User: The target is a bacterial chromate reductase: MEGIIFITPEHNRSLPAALKNALDVGSRPYGKSVWNSKPAMIISSSISGISGFGANHHLRQSLTFLNMPTMQQPEIYLANVQDYFNEKGELVKEDSAKFLKDALKSYLNFAEKYLK

The starting nanobody, numbered sequentially along the chain like the target: QVQLQESGGGLVQAGGSLRLSCAASGGTFLPIIMGWFRQAPGKEREFVAASSWIRDRTYYADSVRGRFTISRDNAKNTVYLEMNSLKPEDTAVYYCAANVLRFFGGILVLDGQFWGQGTQVTVSS

Predicted structure:
């Protein structure tokens, strides 16, 4: 695992409990965190017009402690990001995927500084 | 999990042509770069060609530019290498390689490079 892209909905202006649990599980045992030094990008999503601002920044706070270099700019907020994937979890290949592709380009440019 | 399977290698005379294929399978993933490397006996593995979905570009080593063409079929997660005007110096085991994003419960994981088993290409004089 070389790097991580978090795609999170916003629940109660924060990240979902399941995602927080994944961060906690992956951080154990002490000294063997899977997160440490892995470059990250955050994509947050909401059905409201806010597009997941709270989840984005709450997640950033956790990733900072987990020592994950996290792409600072651009910040990425997508409406209804679940619509970008089919029932099998595959990316829909159409113009609707263009925003995700652009975000991935930015992430790869950022991550190259931390990947060998 | 993600597996790459090469095919299409074989024996061919100098000046001839071969088409290699590499199919990626195993789980839910998005191949962002797929390509080919080769290794002749006693030499280091060297880059041949790559296709980047992310950058919408193809890349070639100088030694094969103009003779080899890489293409991909995204629906099949397959990359092809059309090798023309083959030379004895092209004799090597050709390896498919891919960088993928795997989907895992609301995250995308960028893994290190995945490699195929290799397929032998032999170009006789």
């Amino acid at each position: 695992m070389e790097g991580i892209i978090f795609i999170t909905p916003e629940h109660n202006r924060s990240l979902p409990a399941a995602l927080k649990n994944a961060l906690d599980v992956g951080s154990r045992p002490y000294g063997k965190s899977v997160w440490n030094s892995k470059p990250a990008m955050i994509i947050s999503s909401s059905i409201s017009g806010i597009s997941g601002f709270g989840a984005n920044h709450h997640l950033r706070q956790s990733l900072t402690f987990l020592n994950m270099p996290t792409m600072q700019q651009p910040e990425i907020y997508l409406a209804n990001v679940q619509d970008y994937f089919n029932e099998k979890g595959e990316l829909v290949k159409e113009d609707s995927a263009k925003f995700l592709k652009d975000a991935l380009k930015s992430y790869l440019n950022f991550a190259e500084k931390y990947l060998k | 999990q993600v597996q790459l399977q090469e095919s299409g290698g074989g024996l061919v005379q100098a000046g001839g042509s071969l088409r290699l294929s590499c199919a990626a399978s195993g789980g839910t993933f998005l191949p962002i770069i797929m390509g080919w490397f080769r290794q002749a006996p006693g030499k280091e593995r060297e880059f041949v060609a790559a296709s980047s979905w992310i950058r919408d570009r193809t890349y070639y080593a100088d030694s094969v530019r103009g003779r080899f063409t890489i293409s991909r079929d995204n629906a099949k997660n397959t990359v092809y290498l059309e090798m023309n005007s083959l030379k004895p110096e092209d004799t090597a085991v050709y390896y498919c390689a891919a960088n993928v994003l795997r989907f895992f419960g609301g995250i995308l994981v960028l893994d290190g490079q995945f490699w195929g088993q290799g397929t032998q290409v032999t170009v006789s004089s």

Reply: All structures and effects described here come from computational prediction and may not reflect real binding.

User: Do L108A and D111E impair binding of this nanobody to the target?

Reply: Yes, predicted binding is impaired. In CDR3, A108 keeps the backbone hydrogen bond to target I5 but lacks leucine's reach to pack against I5 and I7. Binder D111 only grazes target M1 and E2, and glutamate finds no steady partner. Lost hydrophobic packing may be the cost, though the substitutions aren't separated.

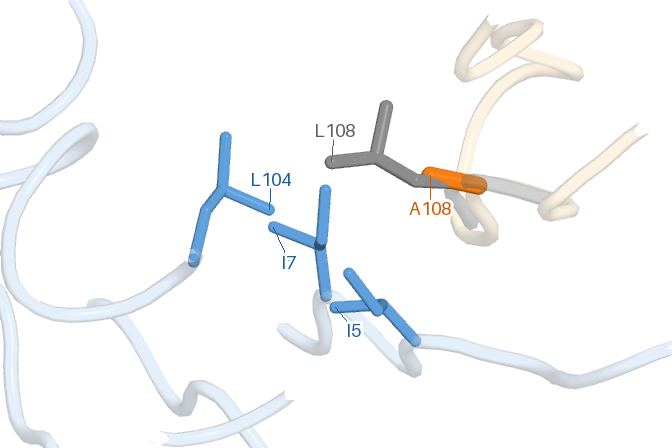
L108A near target I5, I7 and L104, with the old side chain gray, the new one orange and target residues blue. In every panel, a dashed line is a polar contact in that particular model; a bond that most other predictions lack is treated as absent in the text.

User: Any binding benefit from I32S, G106V and I107L?

Reply: None. They're a predicted liability. Small, polar S32 in CDR1 gives up isoleucine's contact with target L108. In CDR3, V106 merely keeps glycine's backbone bond to target I7, while L107 holds target F6 but loses I4. The starting design remains the parent.

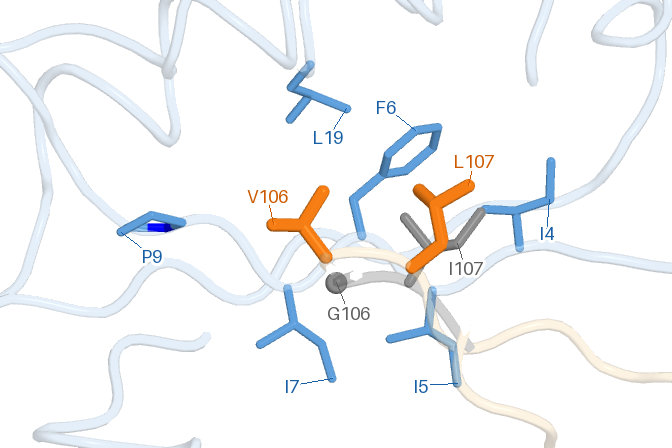
I107L and G106V beside target I4, F6 and I7.

User: Would I54W and L108Y tighten or loosen the grip?

Reply: Loosen it, by prediction. In the parent, CDR2's I54 rests on target helix residues L104, K105 and L108, and binder L108 on strand residues I5 and I7. The variant can't be placed reliably, so crowding by the aromatic rings is only a guess.

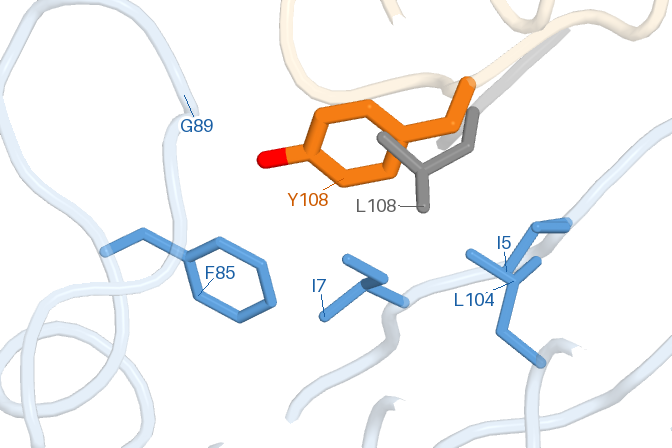
L108Y with target I5, I7 and F85.

User: Is binding impaired by L30I and F103P?

Reply: Yes, severely, in the prediction. The parent's L30 touches target L91, and its F103 lies against target F85 and G89. Proline removes that ring and constrains CDR3, but with no trustworthy pose, neither substitution can be singled out.

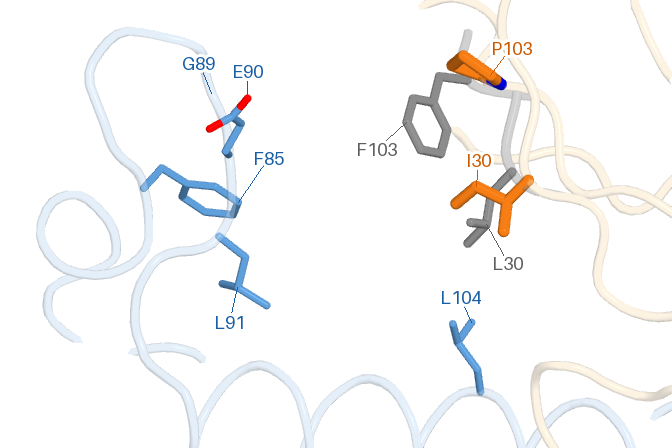
F103P and L30I near target F85, G89 and L91.

User: Is there anything to gain from G106L with L108A?

Reply: Yes, a predicted benefit. Binder L106 keeps the backbone bond to target I7 and adds nonpolar packing on I7, P9 and L19, which glycine cannot offer. A108 again keeps only its backbone bond to target I5, and binder F103 gains contact with I7. Since L108A also appears in a losing pair, the new leucine is the likelier source of the gain. This becomes the parent.

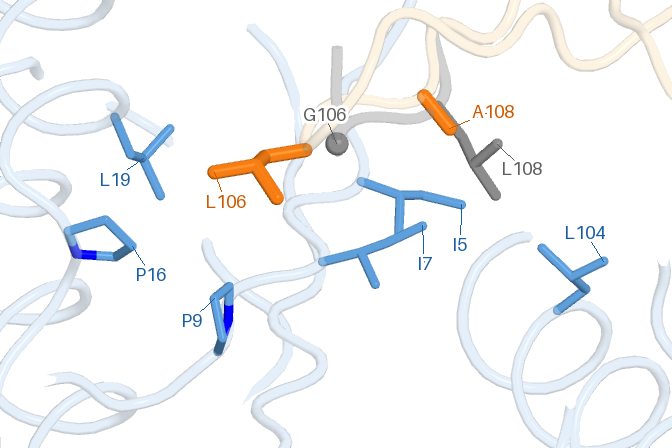
L108A and G106L with target I5, I7, P9 and L19.

User: Do D56Y and A108F make the hold tighter or looser?

Reply: Much looser, as modelled. Tyrosine removes the charge behind binder D56's salt bridge with target K101, and phenylalanine adds bulk where A108 bonds to the backbone of target I5. The pose is uncertain, but both designs with an aromatic at binder 108 fare poorly, hinting at limited room.

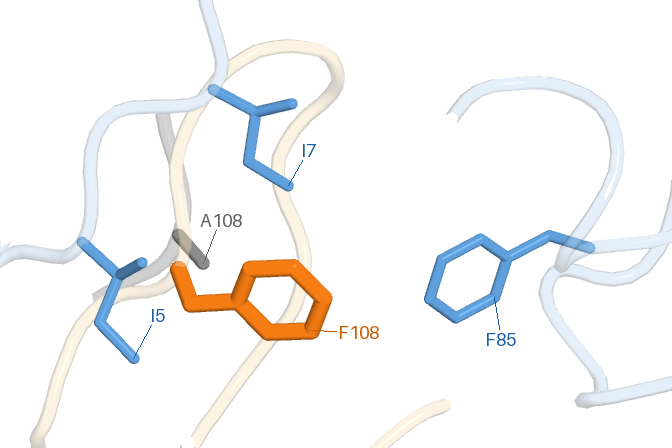
A108F near target I5, I7 and F85.

User: Do I107V, L110I and D111V harm binding?

Reply: Yes, the predicted harm is large. Binder V107 keeps target F6 but loses L19. I110 retains the backbone bond to target G3, loses the one to E2, and packs on Y107 instead of G3. V111 loses aspartate's faint touch on target M1 and E2. The end of the strand pairing seems to fray.

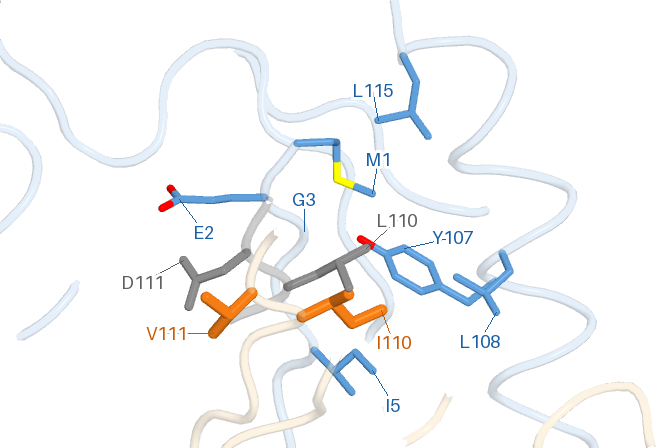
L110I and D111V with target M1, E2, G3 and Y107.

User: Any benefit from R55E and L110R?

Reply: None. Weaker binding is expected. Reversing the charge at binder 55 loses the hydrogen bond to target N109, and neighbouring I54 loses target L108. Binder R110 keeps the backbone bonds to target E2 and G3, trades packing on G3 for L108, and forms a salt bridge with E2, which evidently doesn't offset the losses.

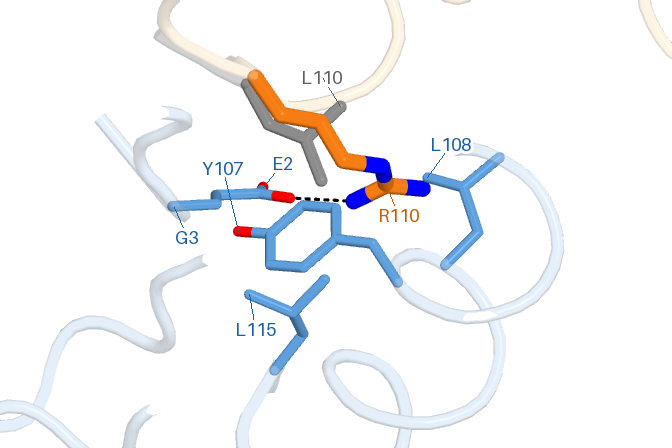
L110R with target E2, G3 and L108.

User: Would L30I, I54S and L110F tighten or loosen the grip?

Reply: Loosen it greatly, the prediction says. Binder L30 only brushes target L104 in this parent, but I54 packs on target K101, L104, K105 and L108, a surface serine is too small to cover. F110 puts a ring where leucine sits against target G3. No dependable pose shows which matters more.

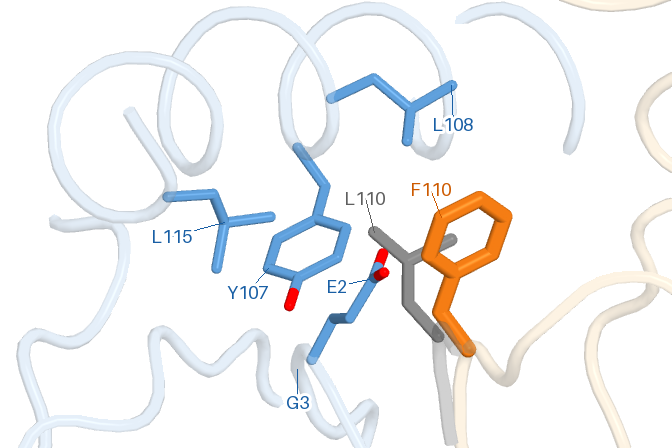
L110F near target E2, G3 and Y107.

User: Do D111E and G112A impair binding?

Reply: No, they improve predicted binding. Binder E111 only skims target E2, much as aspartate skims M1 and E2. The methyl of A112 turns glycine's marginal contact with E2 into packing, and may also steady CDR3. Alanine's role is an inference, and both substitutions pass into the new parent.

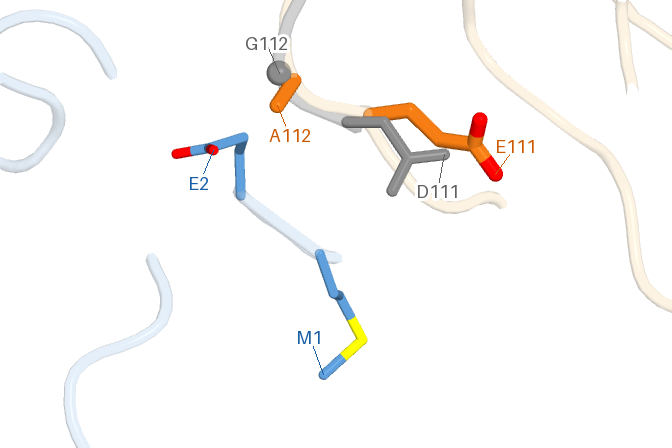
G112A and D111E beside target M1 and E2.

User: Does binding benefit from T28N, R55L and A112G?

Reply: No, the set is a computed liability. Binder L55 packs on target K105 but forfeits arginine's hydrogen bond to N109 and salt bridge with E112, while G112 lets go of target E2. Previously uninvolved, binder position 28 now bonds to the backbone of target G89 and packs on E90. Binder L106 gains packing too, but W53, F103 and V109 lose some. The lost polar links plausibly contribute.

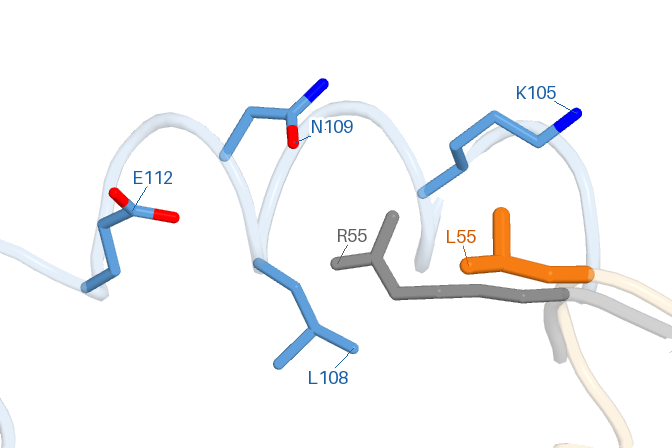
R55L with target K105, N109 and E112.

User: Tighter or looser with W53I and F103P?

Reply: Looser, by prediction. Binder W53 packs on target L91 and K101 and hydrogen-bonds to K101 through backbone, while F103 packs on target I7 and F85. Neither replacement holds a contact. The pose shifts: binder I32 and I107 gain packing, but I54 loses target L104 and K105, and R55 loses N109. CDR2's weakened hold on the helix may explain it.

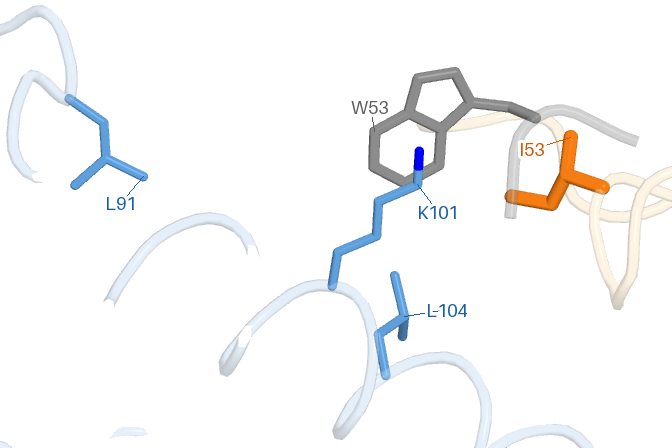
W53I near target L91, K101 and L104.

User: Would L30F and L106P damage binding?

Reply: Yes, predicted binding suffers badly. Binder F30 loses leucine's contact with target F85. P106 retains a backbone bond to target I7, so the contacts don't explain so large a drop. Proline's rigid ring may strain the paired strand.

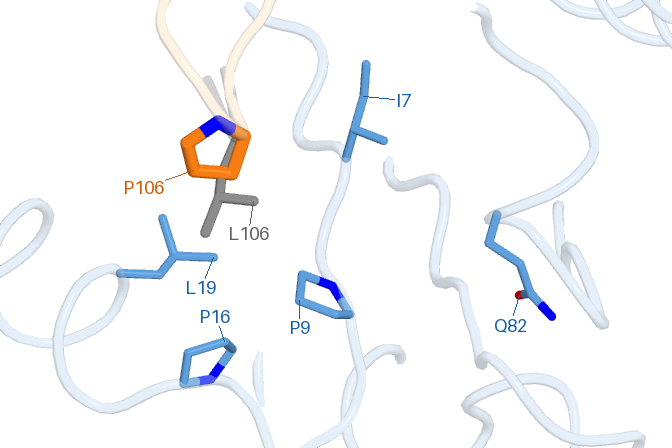
L106P with target I7, P9 and L19.

User: Any benefit from S52D, F103P and F104L?

Reply: Yes, a predicted benefit, making this the parent. The contacts don't readily explain it. Binder positions 52 and 104 have no steady target contact before or after, P103 gives up target I7 and F85, and W53 loses target L91 and K101. In return, binder I32 gains target L108, R55 gains K105, and I107 gains I4. The loops may settle differently, and F103P's earlier appearances in losing designs clearly don't condemn it.

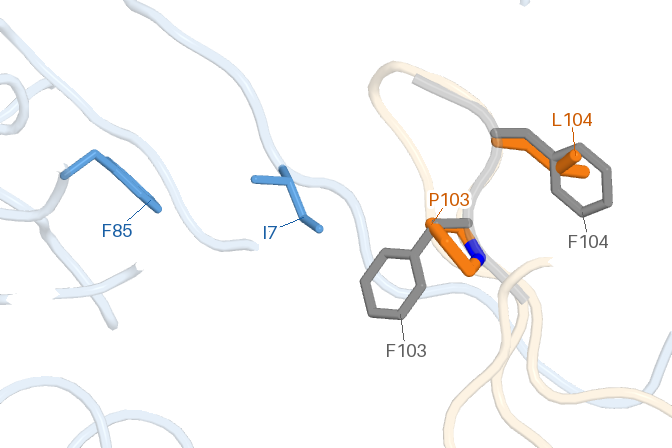
F103P and F104L near target I7 and F85.

User: Would L106G, A108L and A112G tighten or loosen the grip?

Reply: Loosen it, as modelled. These restore starting residues. Binder L108 regains packing on target I5 and I7, but G106 loses target L19, and G112 hardly reaches target E2. The backbone bonds at binder 106 and 108 persist, and binder N99 adds a hydrogen bond to E2. Leucine seems more useful at 106 than at 108, though A112G clouds the comparison.

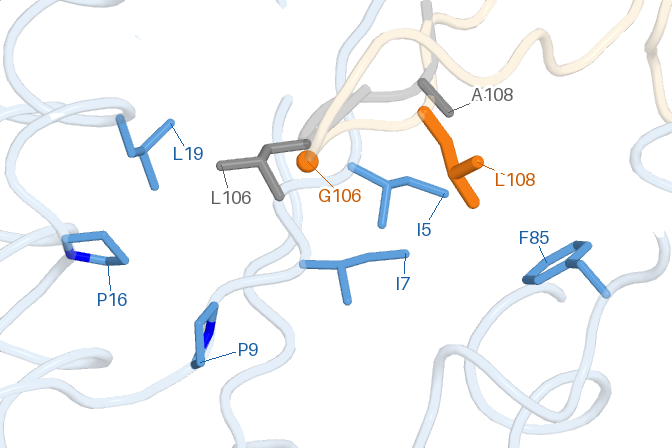
A108L and L106G with target I5, I7 and L19.

User: Do L101K, L106S and L110F impair binding?

Reply: Yes, heavily, in the prediction. The parent's L101 packs on target I5 and L104, L106 on target L19, and L110 on target G3. A charge, a small polar group and a ring could each disturb those fits, but the pose is too uncertain to tell.

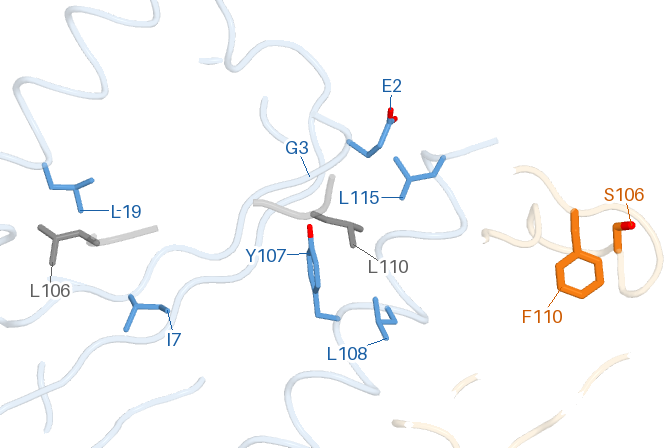
L110F and L106S, laid onto the earlier design's pose, near target G3, I7 and L19.

User: Is anything gained with I107V, V109L and L110H?

Reply: Nothing. They're a major predicted liability. The pose shifts and the strand pairing slips. Binder 107 leaves target I4 and F6 to bond with I5, and 109 leaves M1 to bond with G3 and pack by Y107 and L108. H110 only packs on target E2, without leucine's backbone bonds, and binder L106 loses its bond to I7. Binder T28, L30 and W53 gain contacts while I32 and R55 lose some, apparently a poor exchange.

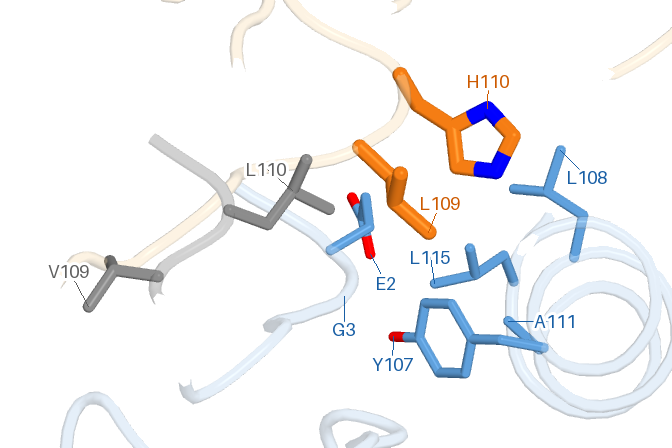
V109L and L110H near target E2, G3 and Y107, with the old binder laid onto the new pose.

User: Do A108L and L110T tighten or loosen the hold?

Reply: They're expected to loosen it sharply. Binder L108 keeps the bond to target I5 and adds packing on I7. T110 hydrogen-bonds to the backbone of target G3 but loses leucine's packing there and its backbone bond to E2. The pose shifts, with binder W53 regaining target K101 and R55 losing K105. As with isoleucine, branching close to the backbone may suit position 110 poorly.

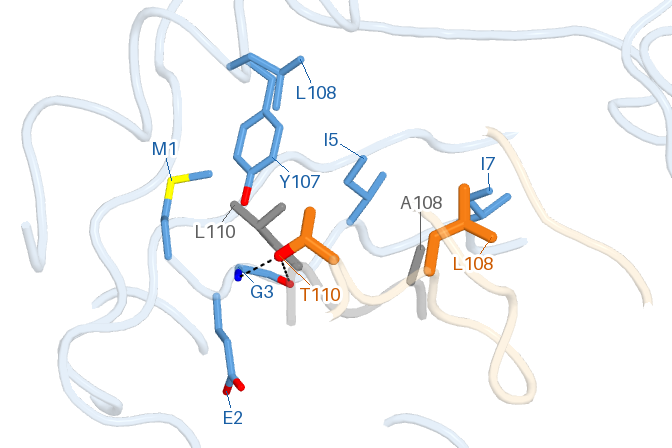
L110T and A108L with target E2, G3, I5 and I7.

User: Which design comes out best, and what does this target want?

Reply: The best carries S52D, F103P, F104L, G106L, L108A, D111E and G112A. It is predicted to bind far better than the start, with a confidently modelled interface: QVQLQESGGGLVQAGGSLRLSCAASGGTFLPIIMGWFRQAPGKEREFVAASDWIRDRTYYADSVRGRFTISRDNAKNTVYLEMNSLKPEDTAVYYCAANVLRPLGLIAVLEAQFWGQGTQVTVSS

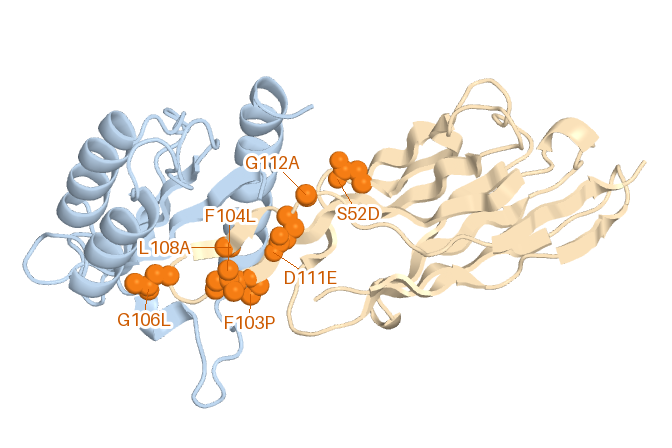
The final complex, target pale blue and binder pale orange, with side chains that differ from the start as orange spheres.

The predictions favor a CDR3 that pairs its backbone with the target from E2 to I7, through binder positions 106, 108 and 110. Along it they favor aliphatic side chains: leucine at 106 toward target L19, isoleucine at 107 on I4 and F6, a small alanine at 108, valine at 109 on M1, leucine at 110 on G3, and alanine at 112 against E2.

On the target's helix, they favor hydrophobic I32, I54 and L101 from the binder covering target L104 and L108, edged by complementary charges: binder R55 for target N109 and E112, and binder D56 for target K101.

They disfavor aromatics at binder 108, proline at 106, losing the charges at 55 and 56, and every replacement tried at 54, 107 and 110. Because substitutions always come in groups, these preferences remain inferences.